The starting design was a helical minibinder of 67 residues that sat against its target, a DUF4411 family protein from Betaproteobacteria, using two helices and the loop between them.

Target sequence: MTTIYCIDTSAVIDAGERYYPIDIFPAFWDKLDGLIQDGRLKAPQTLIDELEAKDDAWRAWVYERREQMIWAIDESIQEALSKVMPVYAGVVTNLDSIKGDPFFVAAAMAKGATLITSEKPRKGNVKIPRICDSLGVAWSPMLDVVRFERWRF

Starting sequence: MSRSVRRFVRRMLRFLFPEIGSRGVSREVERRIARLIERILTRYFGVDLDDDDIREIYRLVRRYARR

On the binder's first helix, Arg7 formed a salt bridge with target Asp96, and Arg11 hydrogen-bonded to the target backbone at Leu95 and Ile98. Binder Phe8 lay against those same two residues, while Met12, Phe15 and Leu16 gathered around target Phe103. In the loop, binder Pro18 and Ile20 met target Gln45 and Tyr63, respectively. The second helix ran along the target from Glu75 to Ala89, presenting binder Arg32, Ile33, Ile40, Tyr44 and Phe45. All structures were computed, so every effect on binding is a prediction rather than a measurement.

The first step, V5F in the first helix, was predicted to be strongly deleterious. Binder Val5 had only grazed target Leu95, and with phenylalanine there the binder could not be placed reliably. The aromatic ring may have been too bulky for this spot at the edge of the interface.

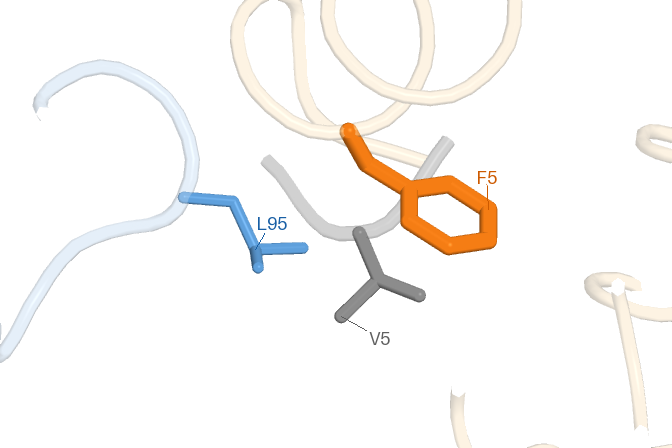
Binder replacement V5F beside target Leu95, with the old side chain in gray, the new one in orange and the target in blue. Throughout, dashed lines are the polar contacts of just the one model drawn; a bond that most other predictions lack is treated as absent in the text.

With S4P, predicted affinity decreased. Binder Ser4 had brushed target Leu95 and Asp96, whereas proline kept only the faint contact with Leu95. Proline lacks both a hydroxyl and a backbone amide hydrogen, so it may have suited this part of the first helix less well.

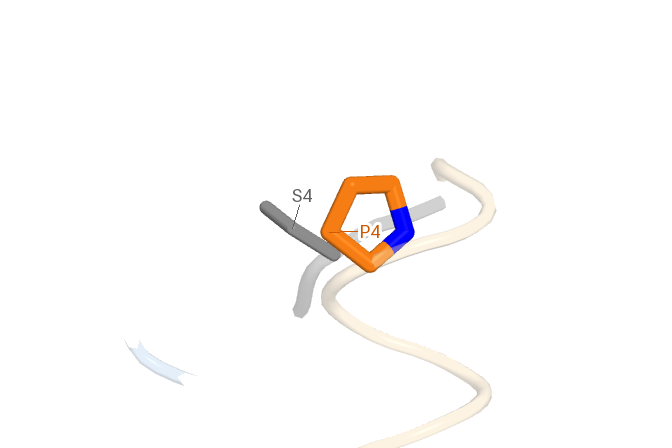
Binder replacement S4P, with no target residue near enough to be drawn.

F15L made the modelled interaction much weaker. Binder Phe15 had nestled among target Thr46, Asp49, Lys99, Gly100 and Phe103, and the leucine variant had no dependable binding orientation. Leucine is also hydrophobic, which suggested that the site needed the size or flat face of the ring as well.

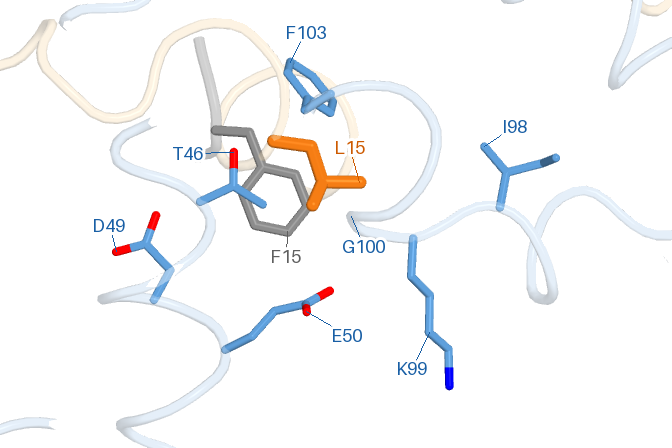
F15L overlaid on the earlier design's pose, among target residues including Thr46, Asp49, Lys99 and Phe103.

In the second helix, R32Q had a large negative predicted effect. Binder Arg32 had rested against target Glu75 and formed a salt bridge with it. Glutamine is shorter and uncharged, and losing the ion pair probably explained why no well-defined complex emerged.

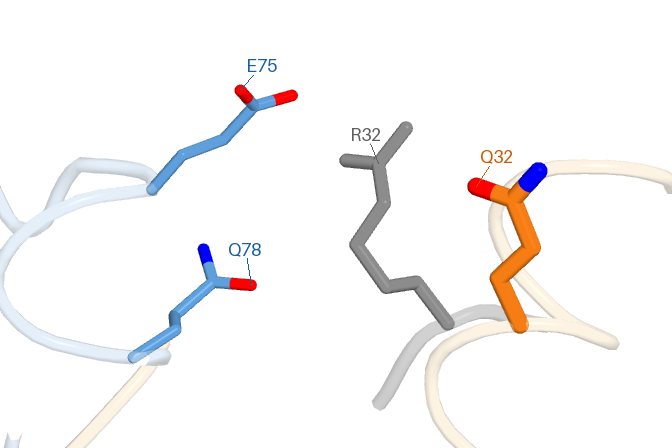
R32Q shown with target Glu75 and Gln78.

The replacement M12W was predicted to be deleterious. Like methionine, tryptophan contacted target Met85 and Phe103, and it also reached Leu81. Elsewhere, binder Phe45 gained a contact with target Met85, while binder Phe15 lost its contact with target Lys99. The large indole may have shifted the fit of its neighbours at a cost that the added contacts did not repay.

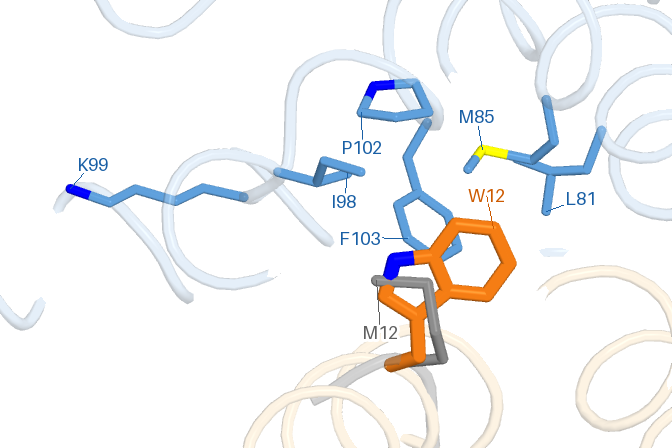
M12W among target residues including Leu81, Met85, Lys99 and Phe103.

Predicted affinity decreased sharply with L16V. Binder Leu16 had leaned on target Phe103, and the valine variant's position on the target was uncertain. Valine has less reach, and its branching next to the backbone is less favourable in a helix, so either property could have disturbed the hydrophobic cluster.

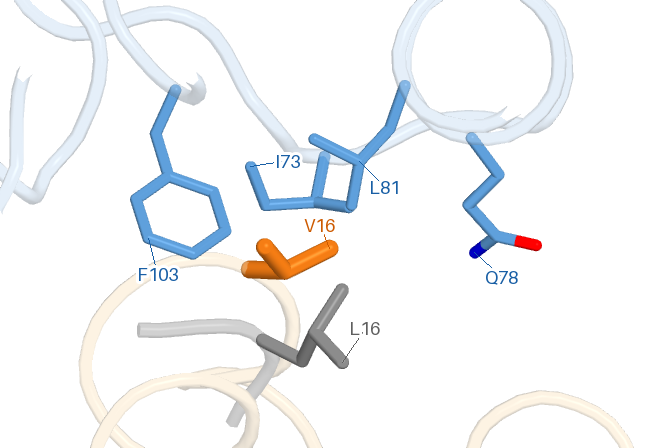
L16V shown with target Ile73, Gln78, Leu81 and Phe103.

For F15M, the predicted effect was strongly negative. The broad contact that binder Phe15 had made, spanning target Thr46 and Phe103, gave way to a complex with no trustworthy arrangement. A flexible nonpolar chain thus served no better than leucine had, again pointing to the shape of the ring.

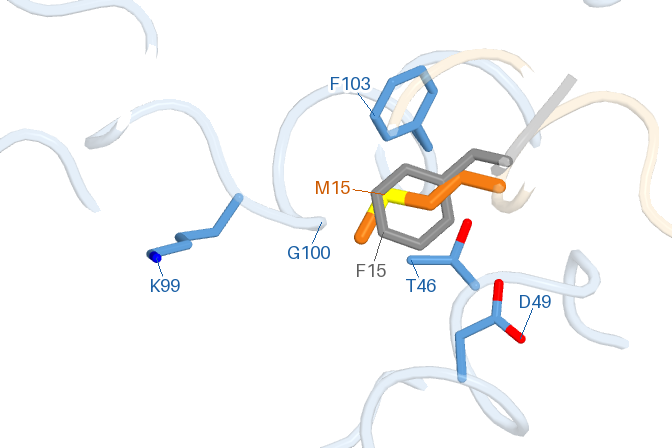
F15M surrounded by target Thr46, Asp49, Lys99, Gly100 and Phe103.

The modelled interaction became far weaker with F45V. Binder Phe45 had covered a nonpolar patch formed by target Ala89, Leu95 and Ile98, and the variant could not be docked with any certainty. Valine was probably too short to span that patch. The starting sequence remained the working design.

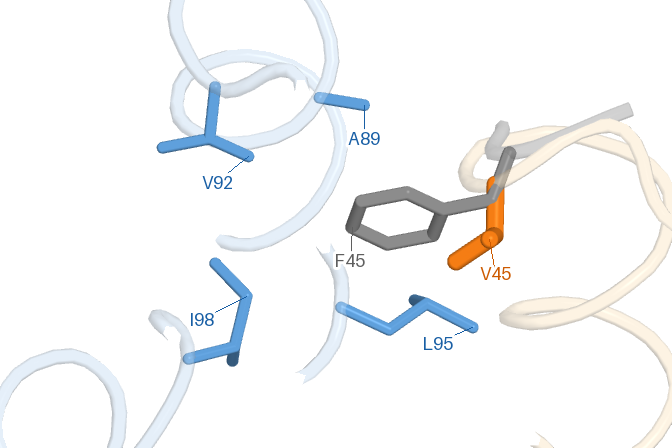
F45V overlaid on the earlier design's pose, with target Ala89, Val92, Leu95 and Ile98.

V29N, in the second helix, was predicted to be beneficial. Binder Val29 had made no consistent contact with the target, whereas asparagine formed a hydrogen bond to target Gln78. Side-chain amides can both donate and accept hydrogen bonds, and the gain plausibly came from giving this polar target residue a matching partner. The V29N variant became the working design.

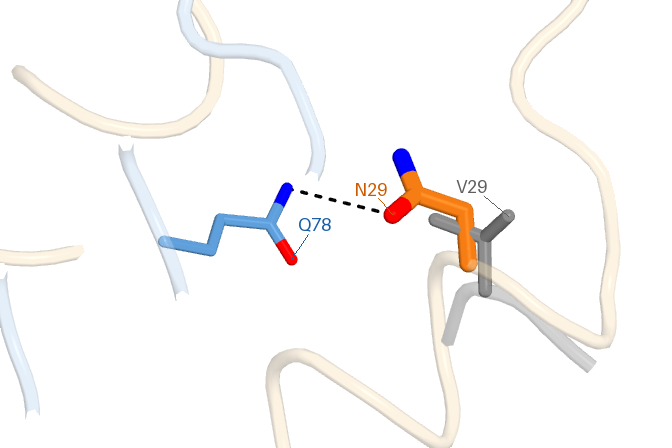
V29N beside target Gln78.

On that background, S4F greatly decreased predicted affinity. Of serine's light contacts with target Leu95 and Asp96, phenylalanine retained only the latter. Binder Arg14 and Phe45 gained contacts with target Asp49 and Met85, respectively, but binder Arg11 no longer lay against target Lys99. Together with S4P, this suggested that a small polar residue fitted the position better than a rigid or bulky nonpolar one.

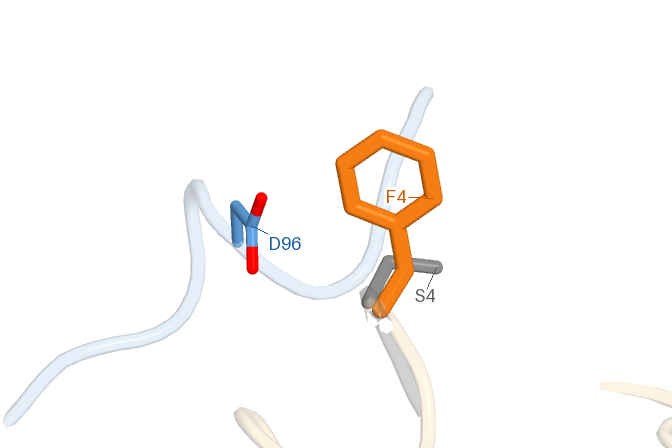
S4F beside target Asp96.

The loop replacement E19I was predicted to be highly deleterious. Binder Glu19 had no persistent partner on the target, yet isoleucine left the binding mode unresolved. No lost contact of the glutamate accounted for this, although a branched hydrophobic residue might have altered the shape of the loop.

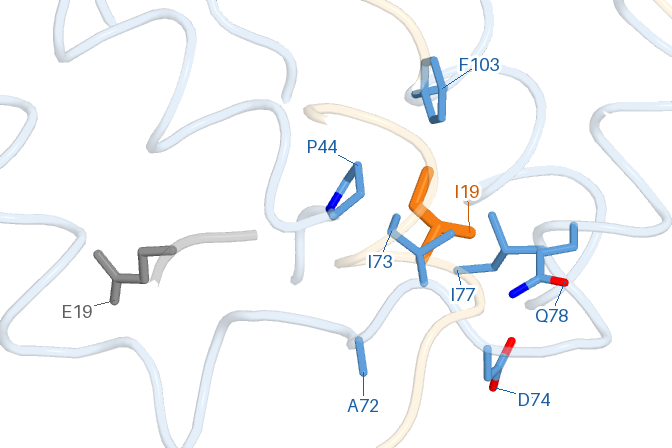
E19I overlaid on the earlier design's pose, with target residues including Ile73, Asp74, Ile77 and Gln78.

With E19R, predicted affinity increased. Arginine, like glutamate, made no lasting contact with the target, and binder Leu41 lost a contact with target Leu95, so the contacts did not explain the gain. Removing the negative charge was evidently not enough, since isoleucine had also done that. The loop may have preferred a hydrophilic residue, with positive charge the better option. E19R joined V29N in the working design.

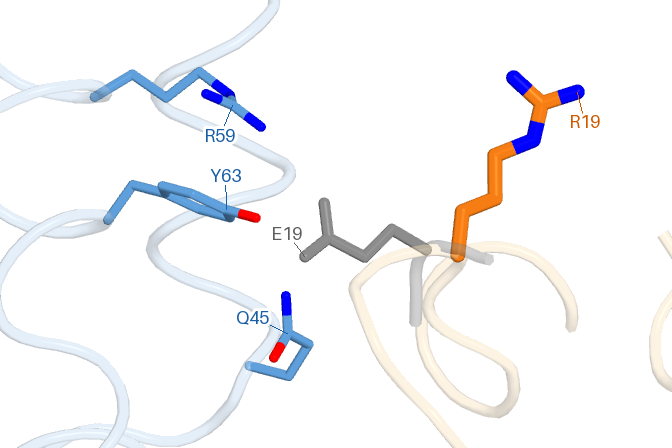
E19R shown with target Gln45, Arg59 and Tyr63.

At the neighbouring position, I20P was predicted to be about neutral. Binder Ile20 had rested on target Tyr63, whereas proline only skimmed target Arg66. Either the tyrosine contact contributed little, or a stiffer loop made up for its loss. The replacement was not carried forward.

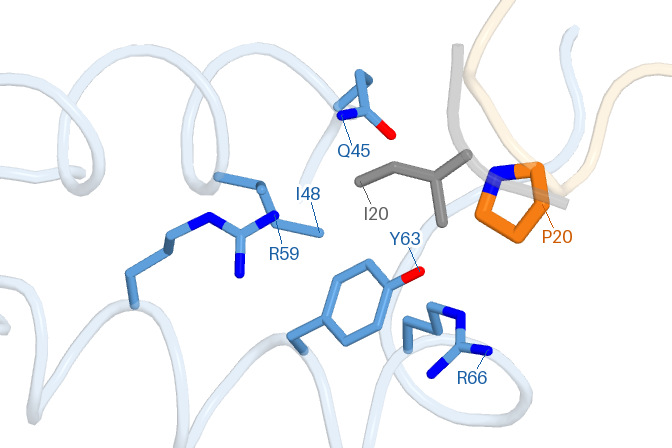
I20P among target residues including Gln45, Tyr63 and Arg66.

R7Y weakened the modelled interaction considerably. Binder Arg7 had formed a salt bridge with target Asp96, and tyrosine found no stable partner. Binder Phe8 and Phe45 both picked up contacts with target Met85, and Phe45 also reached target Val92, while binder Phe15 lost target Lys99. The extra nonpolar packing apparently could not compensate for the missing charge pair.

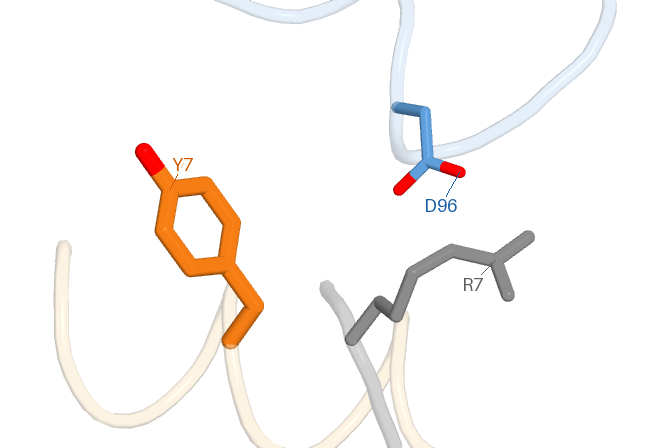
R7Y beside target Asp96.

The predicted effect of I40K was large and negative. Binder Ile40, in the second helix, had sat against target Met85, and the lysine variant adopted no convincing position on the target. A charged group facing methionine would have to shed water without gaining a counter-charge, a likely reason for the decline.

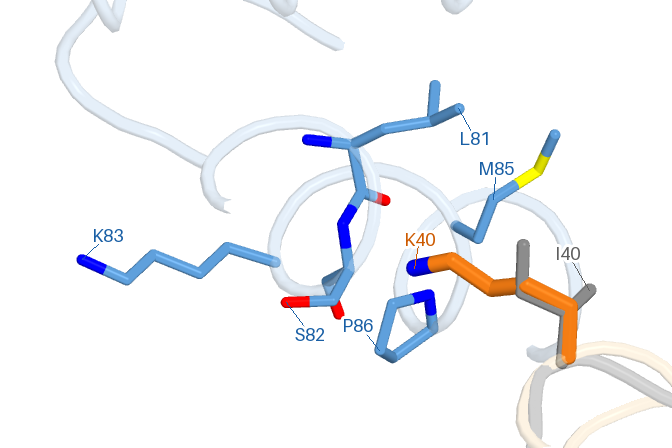
I40K overlaid on the earlier design's pose, with target Leu81, Ser82, Lys83, Met85 and Pro86.

In the next step, F15R, predicted affinity decreased steeply. In the working design, binder Phe15 had contacted target Thr46, Asp49, Glu50, Lys99, Gly100 and Phe103, and arginine held none of these. Binder Arg11 also lost its contact with target Lys99, and the hydrogen bond from binder Asn29 to target Gln78 disappeared. Despite its acidic residues, the site seemed to require aromatic packing, in line with the leucine and methionine results.

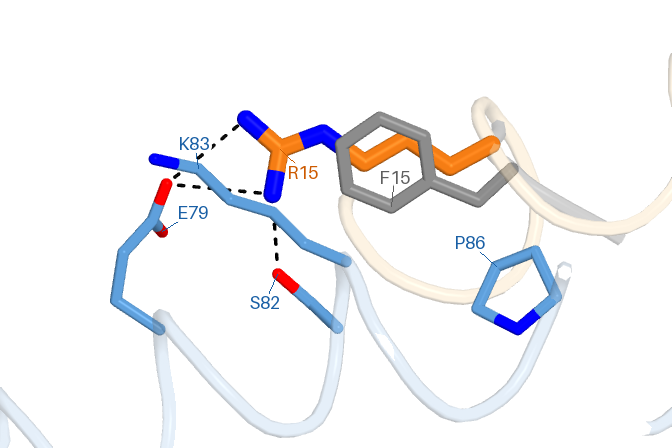
F15R with the old binder overlaid on the new pose, shown with target Glu79, Ser82, Lys83 and Pro86.

The best design overall was V29N/E19R. Its predicted affinity was far higher than that of the starting design, and its interface was modelled with confidence.

Final sequence: MSRSVRRFVRRMLRFLFPRIGSRGVSRENERRIARLIERILTRYFGVDLDDDDIREIYRLVRRYARR

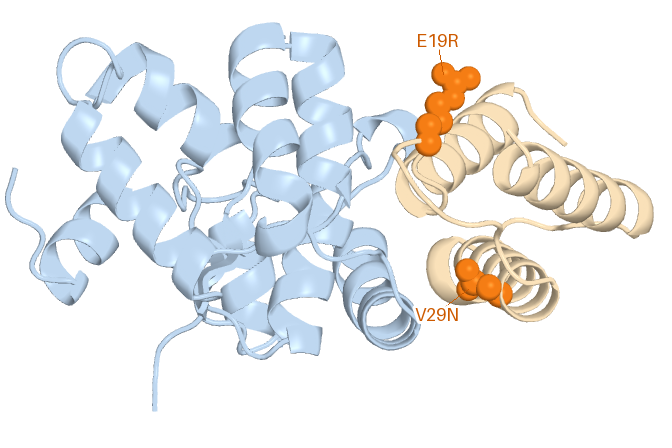
The whole final complex, with the target in pale blue, the binder in pale orange and the V29N/E19R side chains as orange spheres.

This design kept most of the original contacts and added the hydrogen bond from binder Asn29 to target Gln78. In addition, binder Leu36 lay against target Gln78 and Ser82, and binder Tyr44 hydrogen-bonded to the backbone of target Ser82 while still touching Pro86. Binder Met12 retained target Phe103 but no longer packed against Met85.

Against this target, the predictions favoured a closely fitted hydrophobic core flanked by polar pairings. The core called for aromatic rings at binder position 15, in the site beside target Phe103, and at position 45, over target Ala89, Leu95 and Ile98. It also favoured leucine over valine at binder position 16, methionine over tryptophan at 12, and a nonpolar side chain at 40, facing target Met85. Around the core, the preferred binder residues were arginines at 7 and 32 for target Asp96 and Glu75, asparagine at 29 for target Gln78, and arginine at 19, although it had no steady partner. Binder position 20 tolerated proline. The predictions argued against shrinking or charging the core, giving up either salt bridge, or placing bulky rings at binder positions 4 and 5, proline at 4 or isoleucine at 19.